The target is a RusA-like resolvase from Actinoplanes.

Target sequence: MTAATGTRTWVLRFPAPAEWLSANKRYKRRPDVAIRAWRQATALHARSAQLPRDLQQISVYATLHFTNDRRRDAHNYMAVVKCCVDGLVDYGLIPDDRREHLLWTAITEGDKVPAGPLKALGEIELRIVAEAS

Starting binder: DEETRRYVYQKLRAAFKYLKRGDVERFKRDIKKIMKKLDKDQPPPPLFITILVQADANPDIERVEEYIERLR

Backbone model:
Amino acid sequence: MTAATGTRTWVLRFPAPAEWLSANKRYKRRPDVAIRAWRQATALHARSAQLPRDLQQISVYATLHFTNDRRRDAHNYMAVVKCCVDGLVDYGLIPDDRREHLLWTAITEGDKVPAGPLKALGEIELRIVAEAS
Amino acid sequence: DEETRRYVYQKLRAAFKYLKRGDVERFKRDIKKIMKKLDKDQPPPPLFITILVQADANPDIERVEEYIERLR
């Protein structure tokens, strides 16, 4: 196999599978169901998109698309990004989420999306960038 | 593809009967079984992943009815 050169980019976009995890929210119990749903959804969508496996270094840029115009601070939702990265690791995109494999994560708020049966909570977009070695 | 949609539709409807009876744990086990089957042979369509993951996370009768209708 000839090694690829240059920067490679993949995009996963899917409806929020469960509640958004926010640093501002006080939980009486750990939101294990939501954590698992975000992680599992990401892994399955990575497989659906046939993302490569065993990449060595990536950066992940998350865009959150909510269903309303409420004022939000996107950085409060970094727990969601963490769950999604865990899903990418489960899939086998990278060996783990340590700094030699996960160079950068970023989060921003994107345009609102209309609510619907499958996206009552909105959508997330994950832009995954791999650097050529 | 049409064969995969028919499979997911039939299996989701069968699992839904347990949810309507209040057997949430059996419903979730059946959903996970469907997801494992889709993973095995071909990349699953994103719509089916969305529906199955949401059904597992939010086993609500009204929502699952909407998911089933979407697959009809």

All structures and outcomes here come from comparing computationally predicted complexes, and none is measured.

## Mutant 1

The starting binder, the first reference, receives L47M, I51K, N58Q and E66D. Leu47 and Ile51 in helix 3 graze target Leu118, Glu66 grazes target Pro117, and Asn58 has no regular partner. The result is a large predicted loss, with no reliable placement of the binder. A lysine charge beside the target's leucine may be unfavorable, though the mutations cannot be separated.

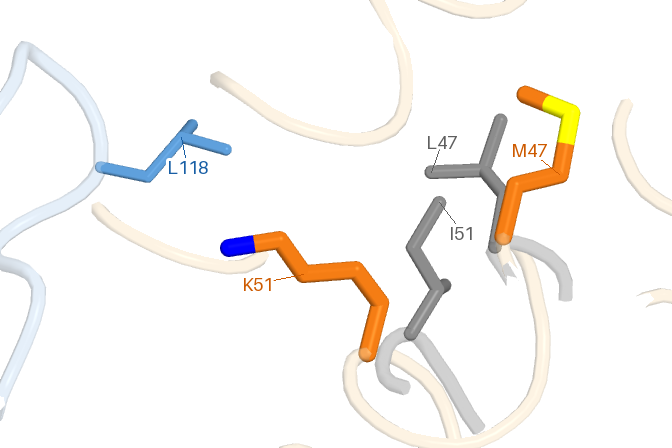
I51K and L47M near target Leu118, with old side chains gray, new ones orange and target residues blue. Each close-up shows one of several predicted models, with close polar atoms joined by dashes; a bond that most other predictions lack is treated as absent in the text.

## Mutant 2

F16A, D39G, D41L and I49V come together. Asp39 in helix 2 forms a salt bridge and a backbone hydrogen bond with target Arg47, while Ile49 in helix 3 rests on target Leu44 and His45. Phe16 and Asp41 make no consistent contact.

This set is predicted to strengthen binding and becomes the reference. Gly39 keeps the backbone bond, Leu41 brushes target Arg47, and Val49 retains the isoleucine's partners. Binder Pro44 and Pro46 gain contact with target Arg47 and Ser48 respectively, and binder Thr50 trades contact with target Leu118 for a hydrogen bond to target His45. The salt bridge appears dispensable, and smaller side chains may let the binder settle closer.

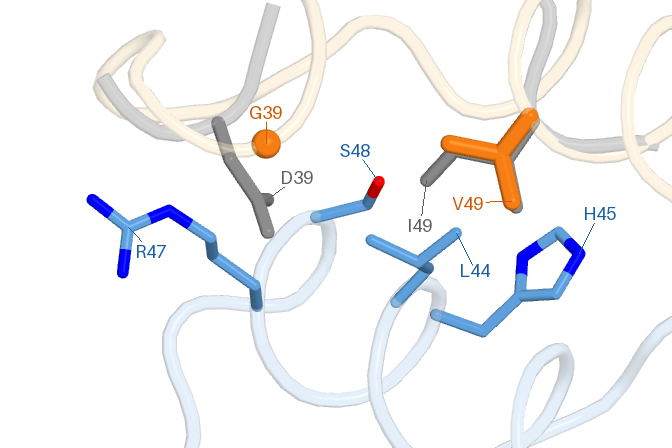
I49V and D39G with target Leu44, His45, Arg47 and Ser48.

## Mutant 3

R21K changes a helix 1 residue outside the interface, and Q42D a loop residue that skims target Arg47. Predicted binding is essentially unchanged, so the reference stays. Asp42 only brushes target Arg47 and Gln50, forming no salt bridge, which may explain why its charge adds little.

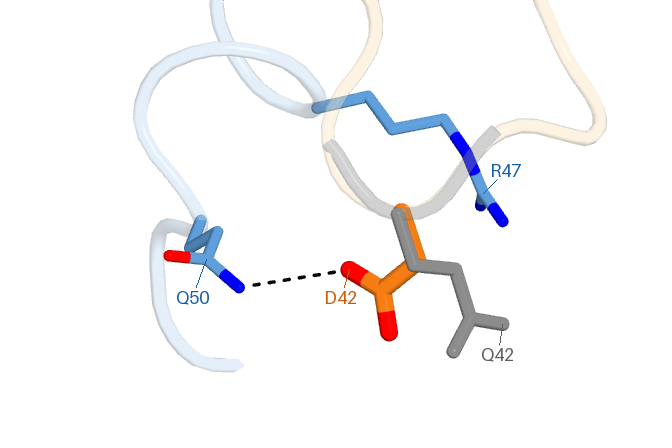
Q42D with target Arg47 and Gln50.

## Mutant 4

The mutations are A57V, Y67L and R70N. Ala57 in helix 3 lightly touches target Pro17, Ala18, Val33 and Ala37, while Tyr67 and Arg70 in helix 4 lie against target Leu118. Binding is predicted to weaken sharply, and no dependable complex emerges. Valine may crowd the alanine's niche, or the shorter helix 4 side chains may leave the target's leucine uncovered.

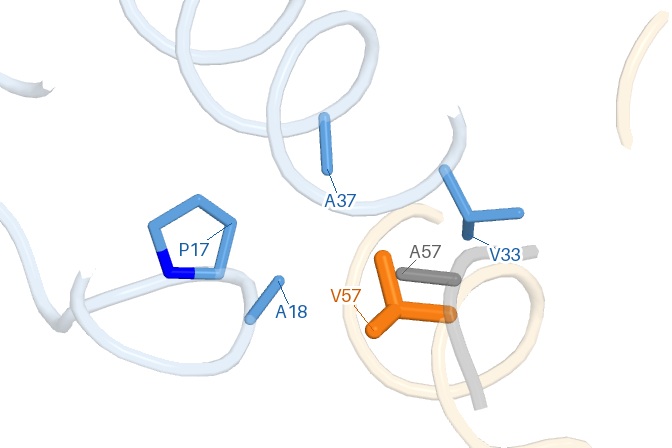
A57V, overlaid on the reference pose, with target Pro17, Ala18, Val33 and Ala37.

## Mutant 5

This mutant combines M35I, P44L, V49S and R70N. Met35 contacts target Gln40, and loop residue Pro44 meets target Arg47 and Ser48. Val49 covers target Leu44 and His45, and Arg70 meets target Leu118. A large predicted loss follows, leaving the binder's position uncertain. Possible causes include a looser loop and serine's poor match to a leucine surface.

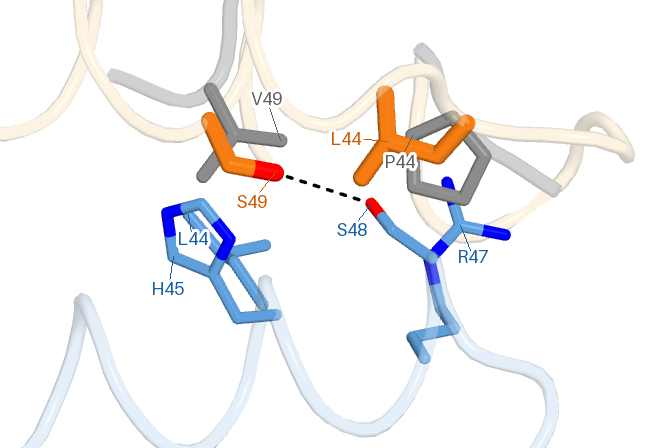
P44L and V49S with target Leu44, His45, Arg47 and Ser48.

## Mutant 6

L41I alters a loop residue grazing target Arg47, and P46R replaces the helix 3 proline resting on target Ser48. The pair is predicted to weaken binding. Arg46 makes a backbone hydrogen bond to that serine, but binder Thr50 loses its bond to target His45. Although new contacts appear elsewhere, proline may position the helix better.

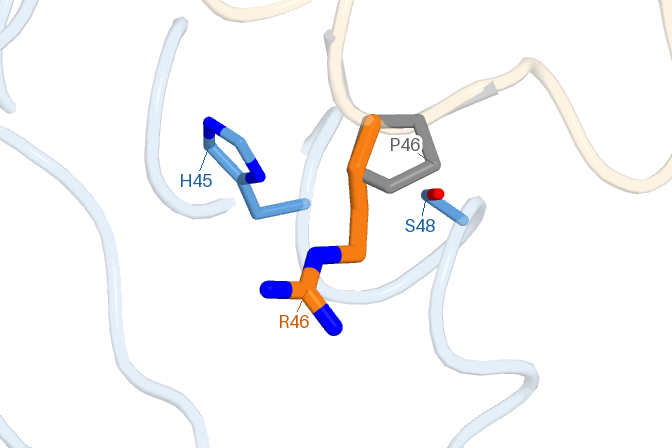
P46R with target His45 and Ser48.

## Mutant 7

Next come V49P, N58S and E66T. Val49 sits on target Leu44 and His45, Glu66 skims target Pro117, and Asn58 lacks a steady partner. The prediction is about level, and the reference is kept. Pro49 holds the valine's contacts, suggesting that another compact nonpolar residue fits here. Lost packing at binder Pro43 and Pro44 may be offset by gains at Met35 and Val53.

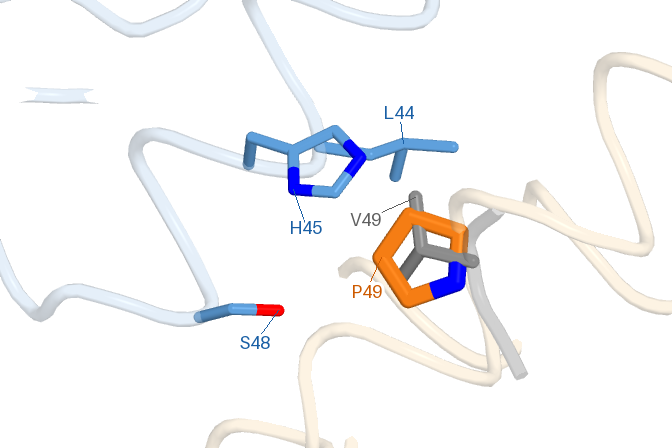
V49P with target Leu44, His45 and Ser48.

## Mutant 8

V53F and A57Q in helix 3 accompany Y67F and R70L in helix 4. Val53 lies on target Ala37 and Ala41, Ala57 grazes the patch around target Pro17, and Tyr67 and Arg70 contact target Leu118. The predicted loss is large, with no trustworthy binding arrangement. Target alanines allow a helix to approach closely, so bulk at binder positions 53 and 57 could force the surfaces apart.

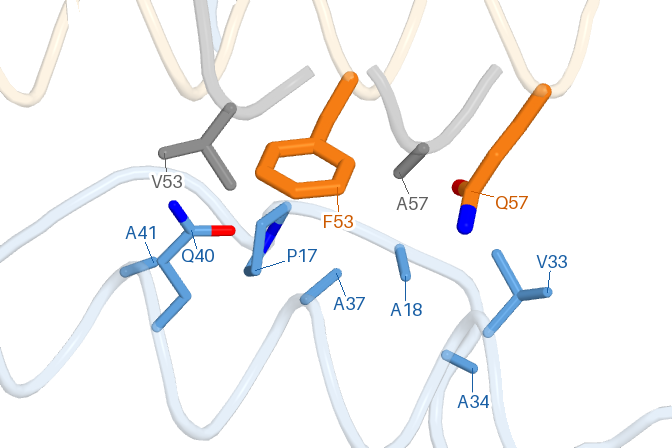
V53F and A57Q with target Pro17, Val33, Ala37 and Ala41.

## Mutant 9

P44Y replaces the loop proline against target Arg47 and Ser48, and L47F enlarges a helix 3 residue just reaching target Leu118. Together they give a predicted loss. Tyr44 adds a hydrogen bond to the backbone of target Leu44, and Phe47 engages target Leu118 more fully. However, binder Pro43 and Pro46 lose their packing, which may cost more than the aromatic rings provide.

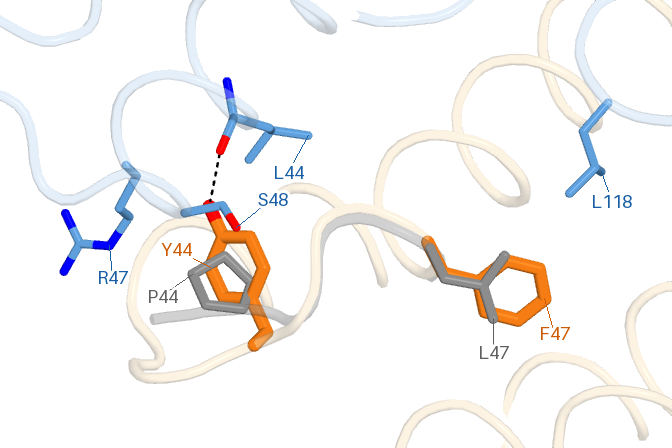
P44Y and L47F with target Leu44, Arg47, Ser48 and Leu118.

## Mutant 10

K40E is paired with Q54V. Lys40 in helix 2 has no lasting contact, whereas Gln54 in helix 3 rests on target Pro17 and hydrogen-bonds to the backbone of target Leu118. Binding is predicted to weaken greatly, and the binder finds no convincing position. A wholly nonpolar residue may suit this backbone-lined spot poorly, though the charge reversal could also contribute.

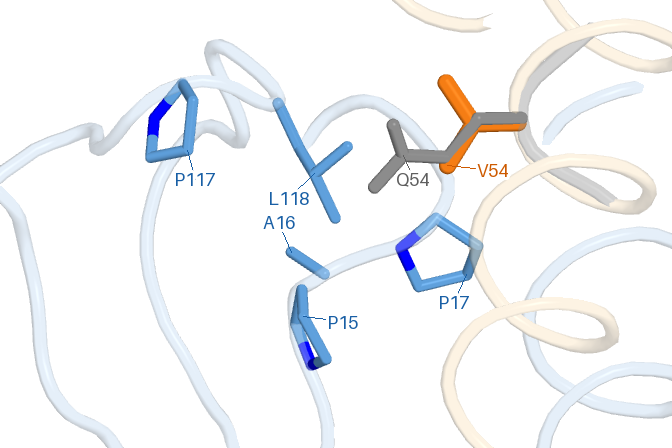
Q54V with target Pro15, Ala16, Pro17 and Leu118.

## Mutant 11

This set comprises L41K, P46K, Q54K and A57F. Leu41 brushes target Arg47, Pro46 meets target Ser48, Gln54 links target Pro17 and Leu118, and Ala57 grazes the patch around target Ala18. The outcome is a large predicted loss without an interpretable interface. Added positive charge, removal of the proline and crowding at position 57 are all plausible causes.

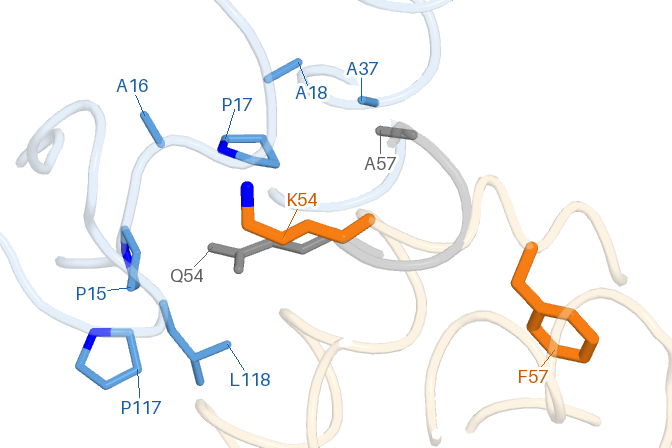
Q54K and A57F with target Pro17, Ala18, Ala37 and Leu118.

## Mutant 12

P43V, P46N and L47H span the junction of the loop and helix 3. Both prolines contact target Ser48, Pro43 also meets target Gln50, and Leu47 skims target Leu118. These mutations are predicted to weaken binding severely, leaving the docking unresolved. Proline restricts backbone motion, so the junction may lose a shape that fits the target.

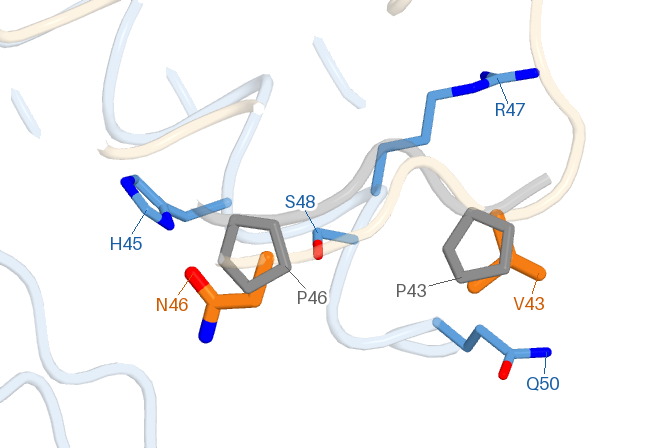
P46N and P43V with target His45, Arg47, Ser48 and Gln50.

## Mutant 13

Here M35I and Q42D join Q54T. Met35 lies on target Gln40, Gln42 grazes target Arg47, and Gln54 contacts target Pro17 while bonding to the backbone of target Leu118.

A predicted gain makes this the reference. Ile35 keeps the methionine's partner, and Asp42 remains peripheral. Thr54 gives up the hydrogen bond and only brushes target Pro17, but binder Asn58 now bonds to that proline's backbone, and binder Thr50 regains target Leu118. Threonine resembles valine in shape but carries a hydroxyl, so a small polar residue may suit position 54, although its effect is not isolated.

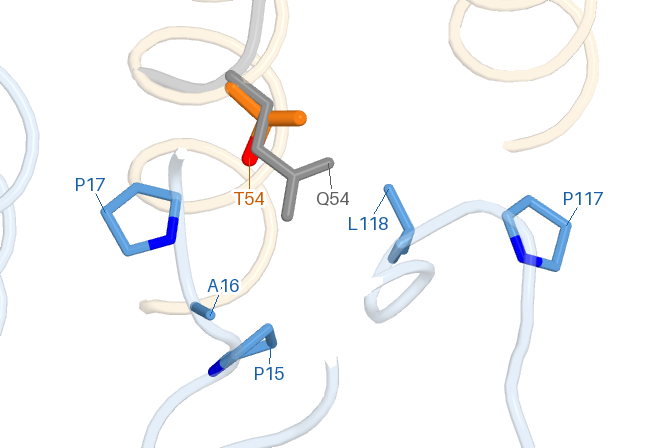
Q54T with target Pro15, Ala16, Pro17 and Leu118.

## Mutant 14

The mutations are I35V, P43G and R70M. Ile35 touches target Gln40, Pro43 touches target Ser48 and Gln50, and Arg70 touches target Leu118. Binding is predicted to weaken. Met70 adds target Pro117 as a partner, but Val35 and Gly43 make only glancing contacts, and binder Pro46 leaves target Ser48. Reduced packing and a more flexible loop probably outweigh the addition.

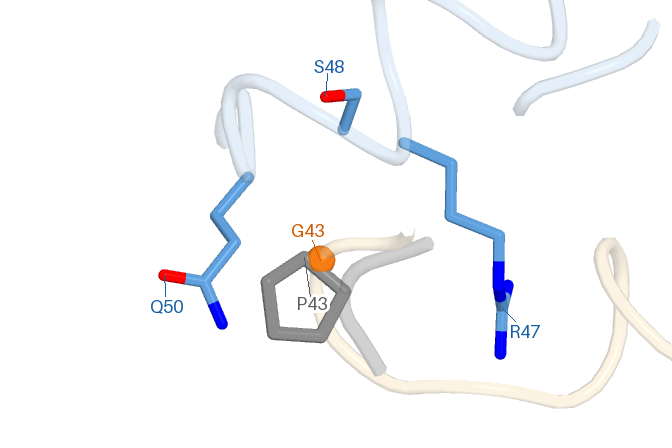
P43G with target Arg47, Ser48 and Gln50.

## Mutant 15

P43L, P46T, V49F and T50S alter the loop and helix 3. The prolines rest on target Ser48, and Val49 on target Leu44 and His45. Thr50 contacts target Pro15 and Leu118 and bonds to target His45. A large predicted loss results, with no credible placement. Phenylalanine may be too bulky, serine lacks threonine's methyl group, and the junction may again be too flexible.

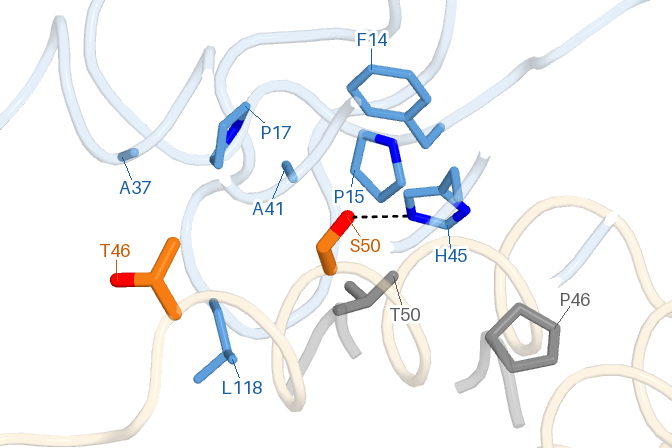
T50S and P46T with target Pro15, His45 and Leu118.

## Mutant 16

P44Y returns with P46M and E66N. Pro44 contacts target Arg47 and Ser48, Pro46 shares that serine, and Glu66 grazes target Pro117. The combination is predicted to weaken binding substantially. Tyr44 again bonds to the backbone of target Leu44, and Met46 shifts onto target His45. Binder Thr50 loses its bond to that histidine and binder Pro43 loses its packing, suggesting that the new contacts displace more useful ones.

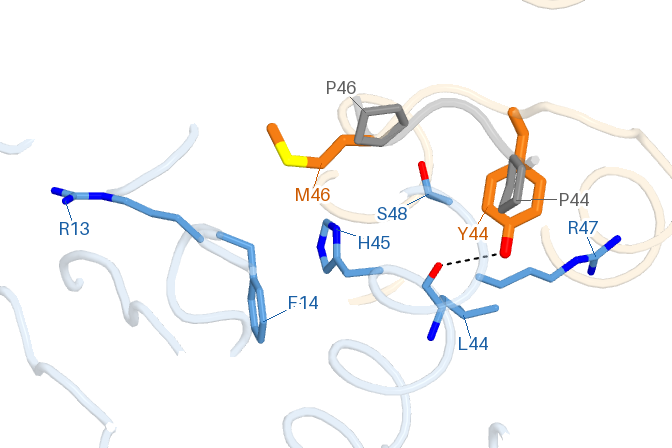
P44Y and P46M with target Leu44, His45, Arg47 and Ser48.

## Mutant 17

Y67F and R70I change the helix 4 residues lying against target Leu118. The pair yields a predicted gain and becomes the reference. Both new side chains keep that contact, and binder Leu47 joins them. Binder Val53 reaches target Gln40, and binder Arg63 hydrogen-bonds to the backbone of target Pro117. Removing a hydroxyl and a charge likely gives the target's leucine a more hydrophobic pocket. Y67F was also in mutant 8, which suggests that its companions drove that loss.

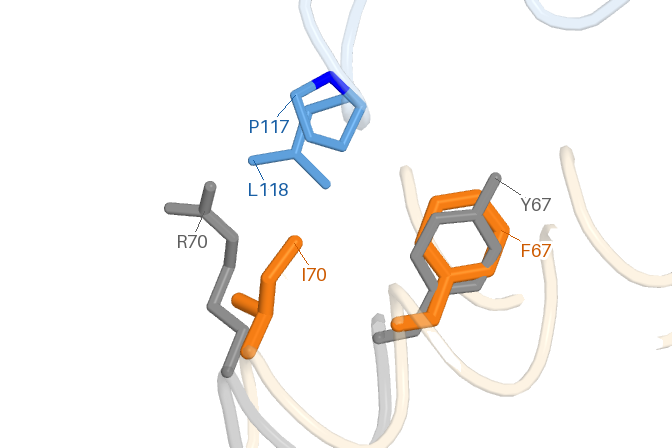
Y67F and R70I with target Pro117 and Leu118.

## What the predictions favor

Mutant 17 is the best design, with a large predicted gain over the start. It carries F16A, D39G, D41L and I49V from mutant 2, and M35I, Q42D and Q54T from mutant 13, along with Y67F and R70I.

Final binder: DEETRRYVYQKLRAAAKYLKRGDVERFKRDIKKIIKKLGKLDPPPPLFVTILVTADANPDIERVEEFIEILR

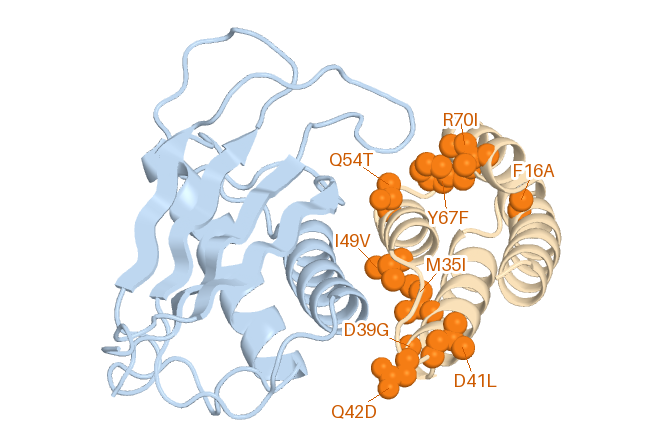
The final complex, with the target pale blue, the binder pale orange and side chains that differ from the start as orange spheres.

The predictions favor a hydrophobic pocket around target Leu118, built from binder Leu47, Ile51, Phe67 and Ile70. Binder Thr50 contributes to it while hydrogen-bonding to target His45. Against the target helix from Ala37 to His45, they favor compact nonpolar residues such as binder Ile35, Val49 and Val53.

Near target Arg47 and Ser48, backbone shape appears to matter more than charge. Binder Pro43, Pro44 and Pro46 supply packing, and Gly39, Leu41 and Pro44 make backbone hydrogen bonds. Beside the target's loops, the favored binder keeps Thr54 small and polar and Ala57 small, with Asn58 and Arg63 bonding to the target backbone.

The predictions argue against replacing those binder prolines, placing bulky residues at positions 49, 53 or 57, putting valine or lysine at 54, or making the leucine pocket more polar. Because every mutant combines several mutations, these preferences for individual positions remain inferences.